Q: What surface of the target does this binder cover?

A: It covers a mostly helical patch, with an adjoining loop, on (5-formylfuran-3-yl)methyl phosphate synthase from Planctomycetia. Leucine, alanine and valine side chains make much of the patch nonpolar, with polar and charged residues alongside. All structures and binding outcomes here are predictions from a modelled interface, not measurements.

Q: The target sequence is: MTGLLISVRSRQEAETVITACPDLDILDIKEPNTGALGAASRQVWLDIAEIPLDNTALSVALGDLDDVHLNALADLPKNTQYAKVGLADQRGLNWIQAWRAIRVLVTDTTELVGVIYADYEAAAAPTPNEIVKSLLNEGCQTFLIDTYRKDGTNLFDHLSQEQFSLLKSLAPKATFVLAGSLTESSIHNAKQLNAEFVGVRGAVCEDSREGRVSAEKSRQMLKLVKAS

The starting design, a 78-residue minibinder, is: SQEEMREKIKELMELVKENEDLSRFIIGAALDVDTATADELQDFIDGLKDFTKKKGIKSIAIDALLVYLEDLVADLRQ

The two are predicted to dock like this:
Amino acid sequence: MTGLLISVRSRQEAETVITACPDLDILDIKEPNTGALGAASRQVWLDIAEIPLDNTALSVALGDLDDVHLNALADLPKNTQYAKVGLADQRGLNWIQAWRAIRVLVTDTTELVGVIYADYEAAAAPTPNEIVKSLLNEGCQTFLIDTYRKDGTNLFDHLSQEQFSLLKSLAPKATFVLAGSLTESSIHNAKQLNAEFVGVRGAVCEDSREGRVSAEKSRQMLKLVKAS
Amino acid sequence: SQEEMREKIKELMELVKENEDLSRFIIGAALDVDTATADELQDFIDGLKDFTKKKGIKSIAIDALLVYLEDLVADLRQ
């Protein structure tokens, strides 16, 4: 059964989502105004961490490698299960050393996720195959596939079923999260790929991914994802 | 805790040593992270900043190491 990740930018949005979706699998903290993996402020992290999340894992976006606020990582909530750092502009660089450095800075109980941009050429990021092969070598167990540009395209405009199957074959025991402007119409495709999770924000917002999160849309999305 | 900071510092120093120039610098400095005084740590910080500037070396691993070294110095001086 595929799980659901919802990204929120504030305590108010987090409370809206958790109240509407008490069985939500992952609550993700991100700031949509600063990019696909945009980091929210330390205060937003701390505010959201005060919410009881008995059934829900906490995930925190840290930005892309070049944008990480290293001093802020000391304030990462200790109940953070996943941290995510994107690899935009890292093609051809020694990004693995930097990724390992970030992993040292997060807490021992936090898993650093391997982030893959399906539109990796637009991001100037390493290829999906390179990221999976390299980070498996580093013991990475979880990969997020997202889109770098929020330009009206979705994940499946950039990632074919065959490409995803190859990534799963490289990392057959890894957890995969599929995101990238997924909507109710594209969720069916994501579920048929047997990814462990699907991630959304814009689809549960009233207007755009930068708009307000809707309790009703969040409830509908969880029902759709959990349907057999 | 200071012990956790020292362990993270040692881990980051091993990562930074993957660069050959930085490996020689760190070995030559002979810093004992477990016993170094705040003044010895500050001297290492200053030397590392000067060395990387002169060599034109930039990396997130160095920046991360400096964050933890500076935090440890600040904690020791309280």

How do they fit together?

A: The binder's helix 1 runs along the target from Gln97 to Asp108. Its helix 4 meets target Leu65, Leu70, Gln97, Ala98 and Leu105.

Q: What does the binder edit Glu18Trp do?

A: This mutant is predicted to bind more weakly than the start. Glu18, in helix 1, forms a salt bridge with target Arg100. Tryptophan has no negative charge to offer the arginine, a plausible cause, though the mutant cannot be placed reliably on the target.

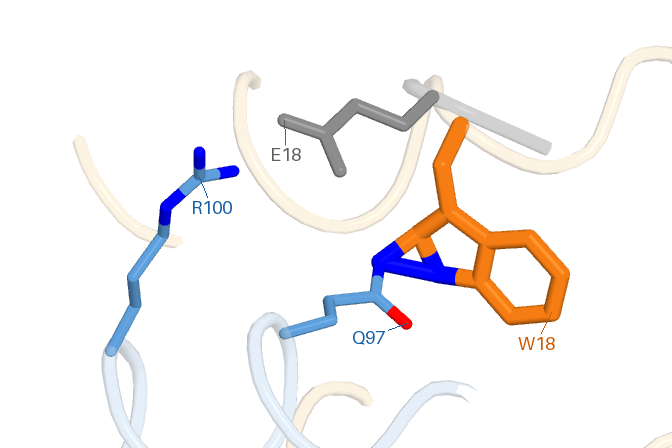
Glu18Trp near target Gln97 and Arg100, with the old side chain in gray, the new one in orange and target residues in blue. Here and below, any dashes link polar atoms that lie close in one sampled model; some don't hold up in repeat predictions, and the text doesn't count them.

Q: And Ala64Phe, in helix 4?

A: It is predicted to bind far more weakly than the start. Ala64 rests its methyl group against target Leu105. The mutant's position is uncertain, but a space that suits a methyl may well be too tight for an aromatic ring.

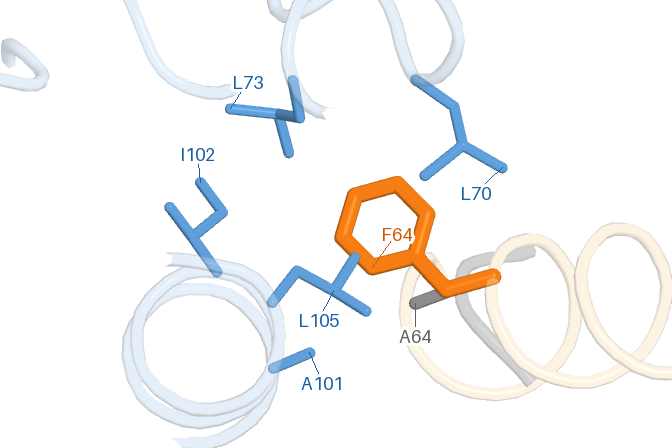
Ala64Phe with target Leu70, Leu73, Ala101, Ile102 and Leu105.

Q: How does Val16Thr fare?

A: Predicted binding is much weaker than for the start. Val16, in helix 1, has no lasting contact with the target, and the mutant has no dependable bound structure, so contacts do not explain the drop. Threonine swaps a methyl for a hydroxyl, which might disturb the binder's own packing.

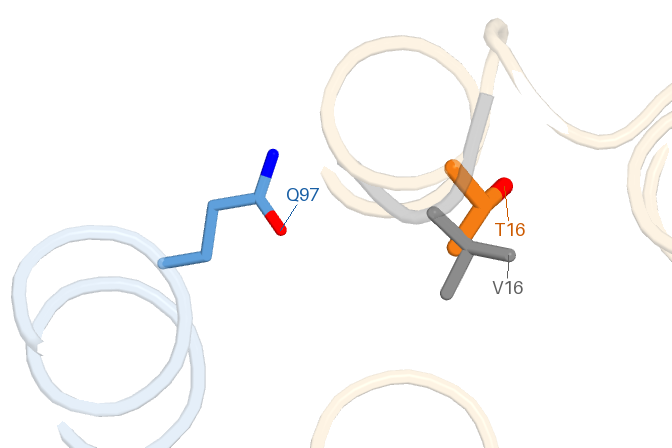
Val16Thr shown with target Gln97.

Q: What about Leu15Phe, next door?

A: The mutant is expected to bind far more weakly than the start. Leu15 lies against target Gln97, Arg100 and Ala101, and its backbone hydrogen-bonds to Gln97. Phenylalanine is also hydrophobic, so its broad, rigid ring may be the difficulty, although the modelled complex is too uncertain to show this.

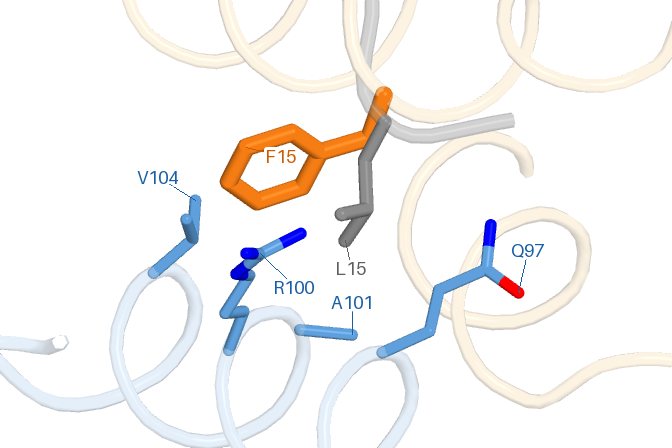
Leu15Phe among target Gln97, Arg100, Ala101 and Val104.

Q: What happens with Glu18Lys?

A: It is predicted to bind more weakly than the start. The edit replaces the acidic partner of target Arg100 with a positive charge. No trustworthy arrangement emerges, but the result fits the idea that this salt bridge matters.

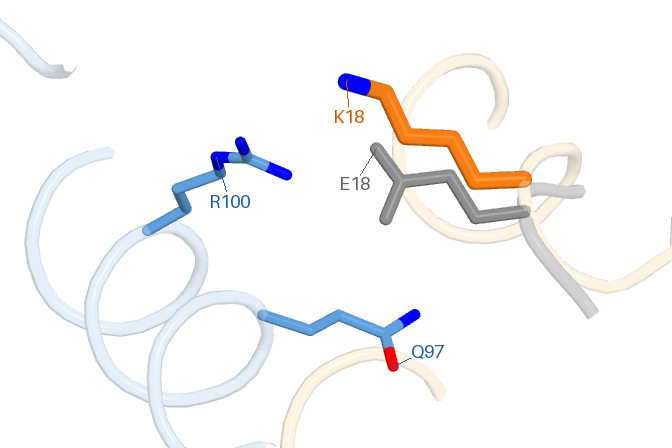
Glu18Lys beside target Gln97 and Arg100.

Q: And Ala64Leu?

A: Far weaker binding is predicted, so the start remains the best design so far. Leucine is much bulkier than the alanine that meets target Leu105. Where this mutant would sit is unclear, but crowding is a reasonable inference, as with phenylalanine.

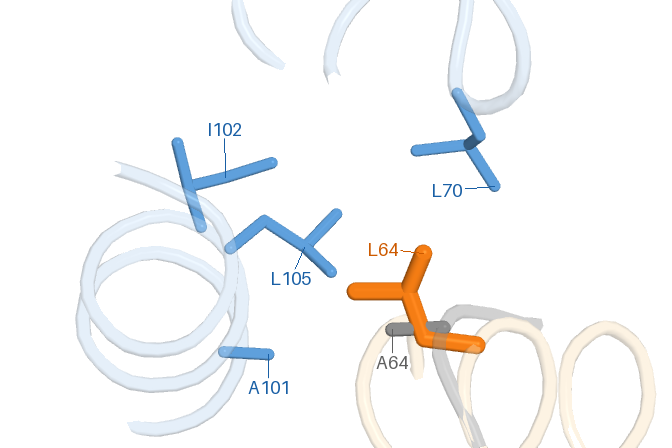
Ala64Leu with target Leu70, Ala101, Ile102 and Leu105.

Q: What does Tyr68Arg do, further along helix 4?

A: This mutant is predicted to bind far more tightly and becomes the best design so far, so Arg68 is carried forward. Like tyrosine, arginine leans on target Leu105. Elsewhere, binder Glu18 gains a hydrogen bond to target Gln97, while binder Lys8 loses its salt bridge with target Asp108. Arginine offers a flexible carbon chain with a water-friendly tip, but these contacts do not readily explain so large a gain.

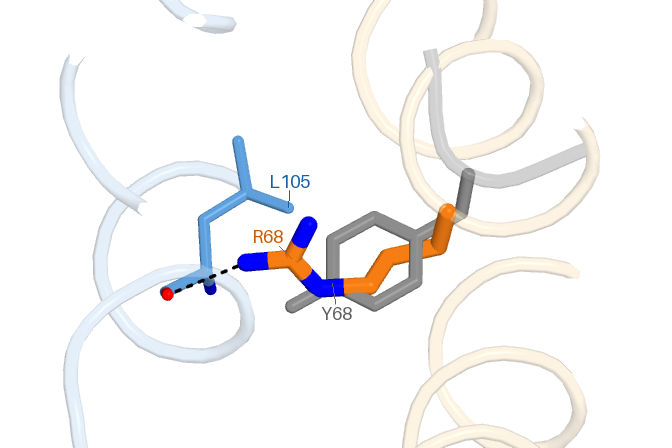
Tyr68Arg next to target Leu105.

Q: On that background, how does Leu15Gln compare?

A: It is predicted to bind much more weakly. Gln15 keeps the backbone hydrogen bond to target Gln97 and the contact with Arg100, but trades packing against Ala101 for a hydrogen bond to its backbone. Binder Arg68 also leaves target Leu105. A polar amide seems a poor substitute for hydrocarbon here, even when it finds a partner.

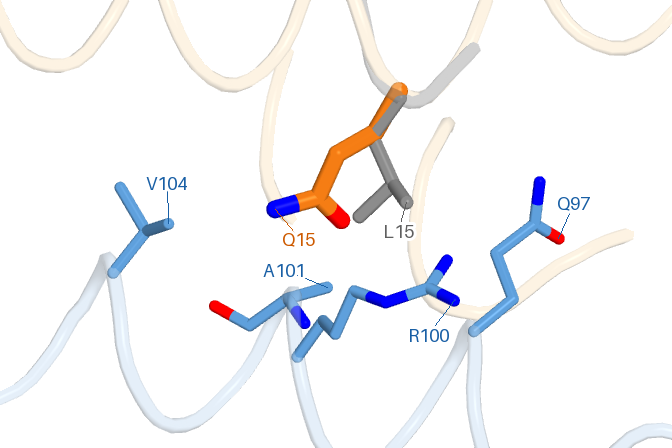
Leu15Gln with target Gln97, Arg100, Ala101 and Val104.

Q: What about Lys8Met, in helix 1?

A: Modelled binding is far weaker than for the best design so far. There, Lys8 lies against target Val104 and hydrogen-bonds to the backbones of Val104 and Val106. Methionine has similar reach but cannot donate those bonds, a likely cost, though the mutant's placement is unresolved.

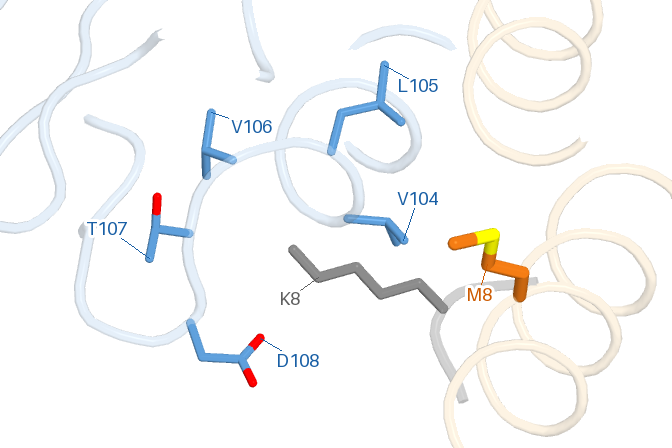
Lys8Met laid onto the earlier design's pose, by target residues Val104 through Asp108.

Q: How does Ala64Val turn out?

A: The mutant is predicted to bind far more weakly. Where alanine meets only target Leu105, valine also reaches Leu70 and Ala101, and binder Lys8 regains its salt bridge with target Asp108. More contact evidently need not mean a better fit: the extra bulk may keep the helices from settling together.

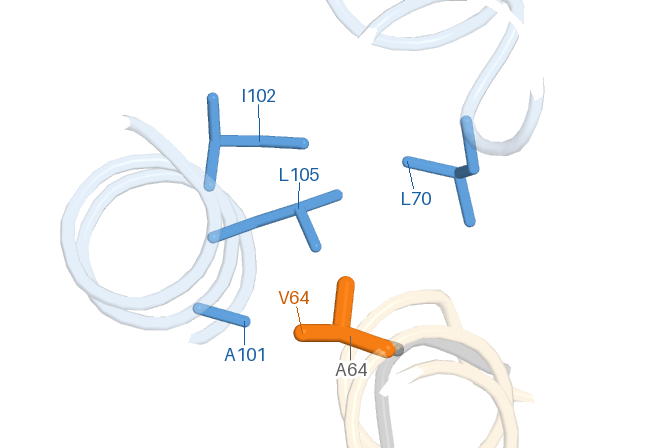
Ala64Val among target Leu70, Ala101, Ile102 and Leu105.

Q: And Glu18Tyr?

A: Much weaker binding is expected. In the best design so far, Glu18 hydrogen-bonds to target Gln97 and pairs with Arg100. The mutant yields no reliable complex, but tyrosine, like tryptophan and lysine, removes the carboxylate that appears to suit this spot.

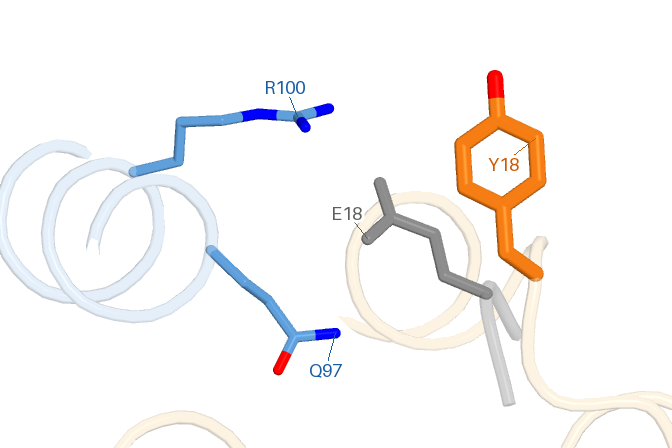
Glu18Tyr laid onto the earlier design's pose, near target Gln97 and Arg100.

Q: What does Leu12Ile do?

A: It is predicted to bind far more weakly. Leu12, in helix 1, touches target Ala101 and Val104, whereas isoleucine reaches only Val104. The salt bridge from binder Lys8 to target Asp108 returns without making up the difference. Branching nearer the backbone probably gives a poorer fit against Ala101.

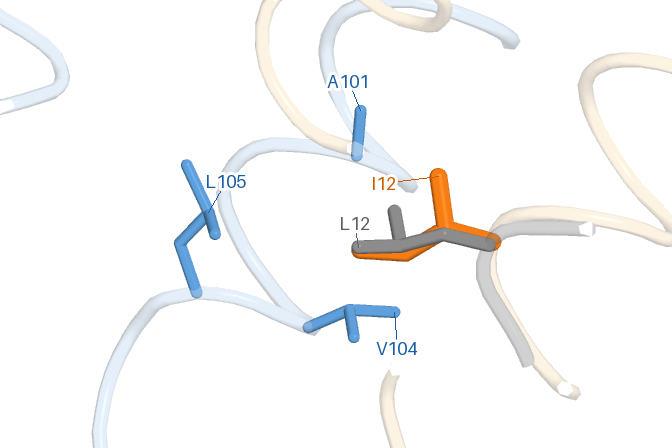
Leu12Ile beside target Ala101, Val104 and Leu105.

Q: How about Lys8Leu?

A: Against the best design so far, it is predicted to bind much more weakly. Leucine lacks the amino group that Lys8 offers to the backbones of target Val104 and Val106. Its own contacts are uncertain, but together with methionine it suggests that nonpolar packing alone is insufficient here.

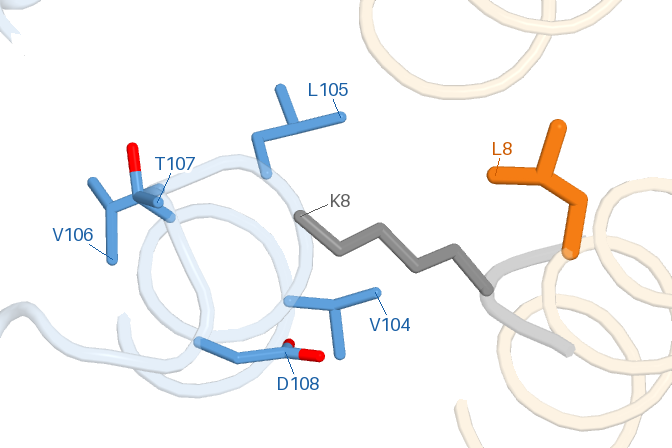
Lys8Leu laid onto the earlier design's pose, by target residues Val104 through Asp108.

Q: What happens with Glu7Arg?

A: The mutant is predicted to bind more tightly, and Arg7 joins Arg68 in the best design so far. Glu7, in helix 1, makes no persistent contact with the target, while arginine forms a salt bridge with Asp108 in the target's loop. That new charge pairing probably accounts for the gain.

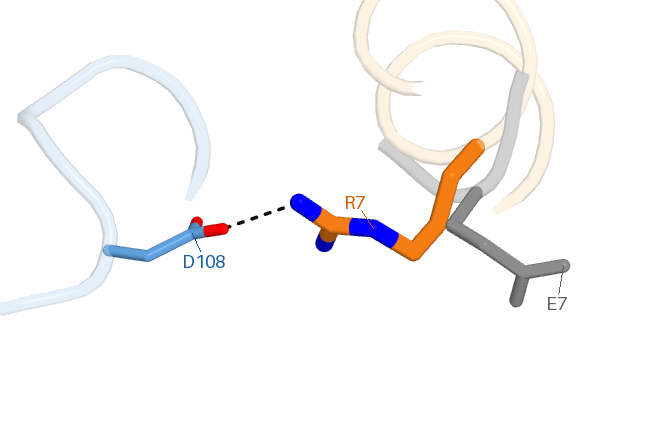
Glu7Arg with target Asp108.

Q: From there, what does Leu15His do?

A: Predicted binding becomes far weaker. Histidine retains the backbone hydrogen bond to target Gln97 and the contact with Arg100, but loses Ala101. Binder Glu18 also loses its hydrogen bond to Gln97, and binder Val67 and Arg68 part from target Asn71 and Leu105, respectively. The polar ring may unsettle how both helices sit.

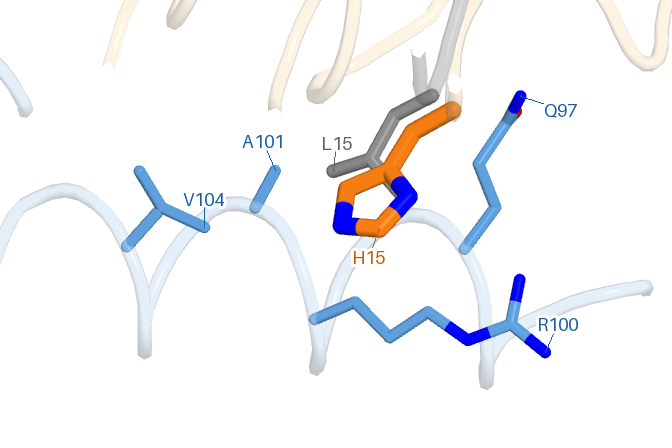
Leu15His among target Gln97, Arg100, Ala101 and Val104.

Q: And Leu12Phe?

A: This mutant is computed to bind far more weakly than the best design so far. It has no well-defined position on the target, but the ring may be too large for the space leucine fills against target Ala101 and Val104. As with isoleucine, being hydrophobic does not appear to be enough.

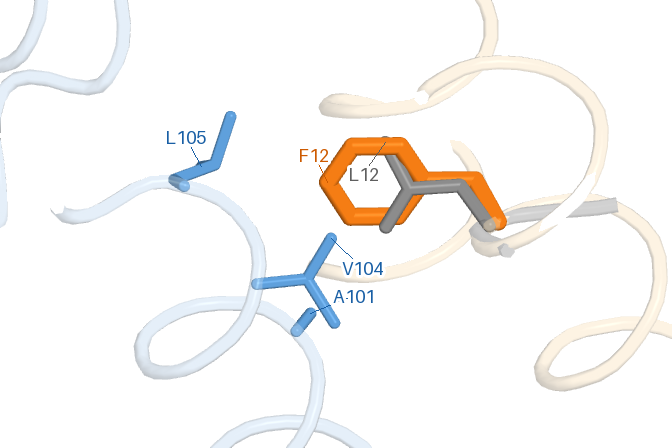
Leu12Phe near target Ala101, Val104 and Leu105.

Q: How does Glu11Tyr, in helix 1, fare?

A: It is predicted to bind more weakly. Both side chains rest against target Val104. Binder Arg68 gains a hydrogen bond to that valine's backbone, but binder Lys8 loses its bond to target Val106, and binder Val67 leaves target Asn71. The cost may lie in these indirect shifts.

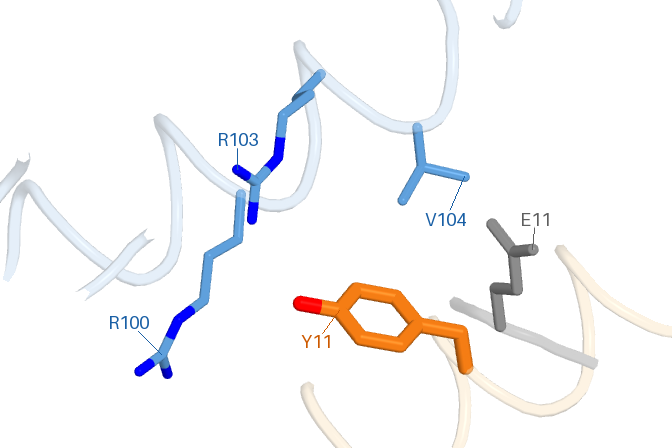
Glu11Tyr with target Arg100, Arg103 and Val104.

Q: What about Leu15Ile?

A: It is predicted to bind more tightly, and the edit is kept. Isoleucine preserves the backbone hydrogen bond to target Gln97 and the contact with Arg100, while its packing shifts from Ala101 to Gln97. Binder Arg68 leaves target Leu105. The glutamine and histidine mutants also lose the Ala101 and Leu105 packing, so those losses alone cannot explain their results. A compact aliphatic side chain seems to be what suits this position.

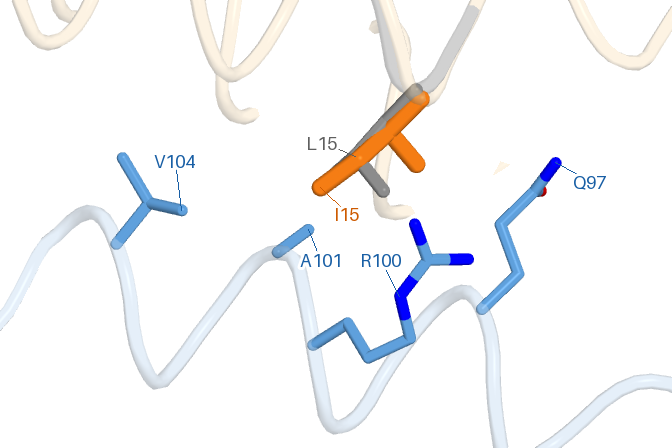
Leu15Ile beside target Gln97, Arg100, Ala101 and Val104.

Q: Which design comes out best overall?

A: The one carrying Glu7Arg, Leu15Ile and Tyr68Arg. It is predicted to bind far more tightly than the start, and its interface is modelled with confidence. Its sequence is: SQEEMRRKIKELMEIVKENEDLSRFIIGAALDVDTATADELQDFIDGLKDFTKKKGIKSIAIDALLVRLEDLVADLRQ

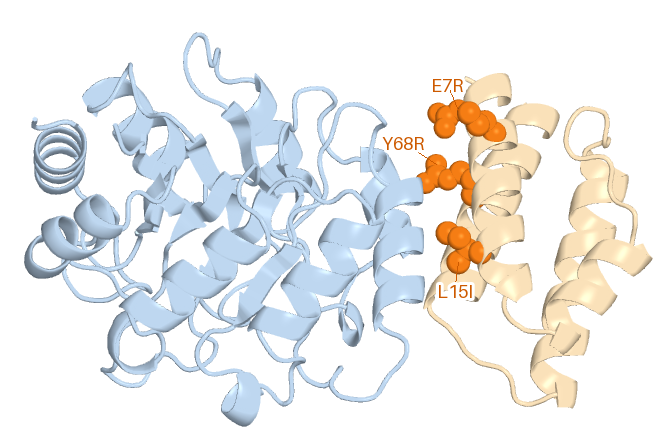
The whole final complex, with the target in pale blue, the binder in pale orange and side chains that differ from the start as orange spheres.

Q: So what does this target want from a binder?

A: On helix 1, the predictions favor a closely fitted aliphatic center: leucine at 12 against target Ala101 and Val104, and isoleucine at 15 against Gln97 and Arg100. Charged residues flank it, with arginine at 7 for target Asp108, lysine at 8 for the backbones of Val104 and Val106, and glutamate at 18 for Arg100 and Gln97. At 11, glutamate is preferred to tyrosine.

On helix 4, they favor a small alanine at 64 against target Leu105, and arginine over tyrosine at 68, although Arg68 has no steady target contact in the final model. Binder Ile60 meets target Leu65, Leu70 and Ala98, while binder Ala61 and Val67 meet target Gln97 and Asn71, respectively; no mutant tests these positions.

The predictions argue against enlarging binder position 64, placing rings at 12 or 15, putting polar side chains at 15 or 16, making 8 nonpolar, or removing the acid at 18. Shape has to be judged site by site, since the same leucine-to-isoleucine edit is predicted to tighten binding at 15 and weaken it greatly at 12.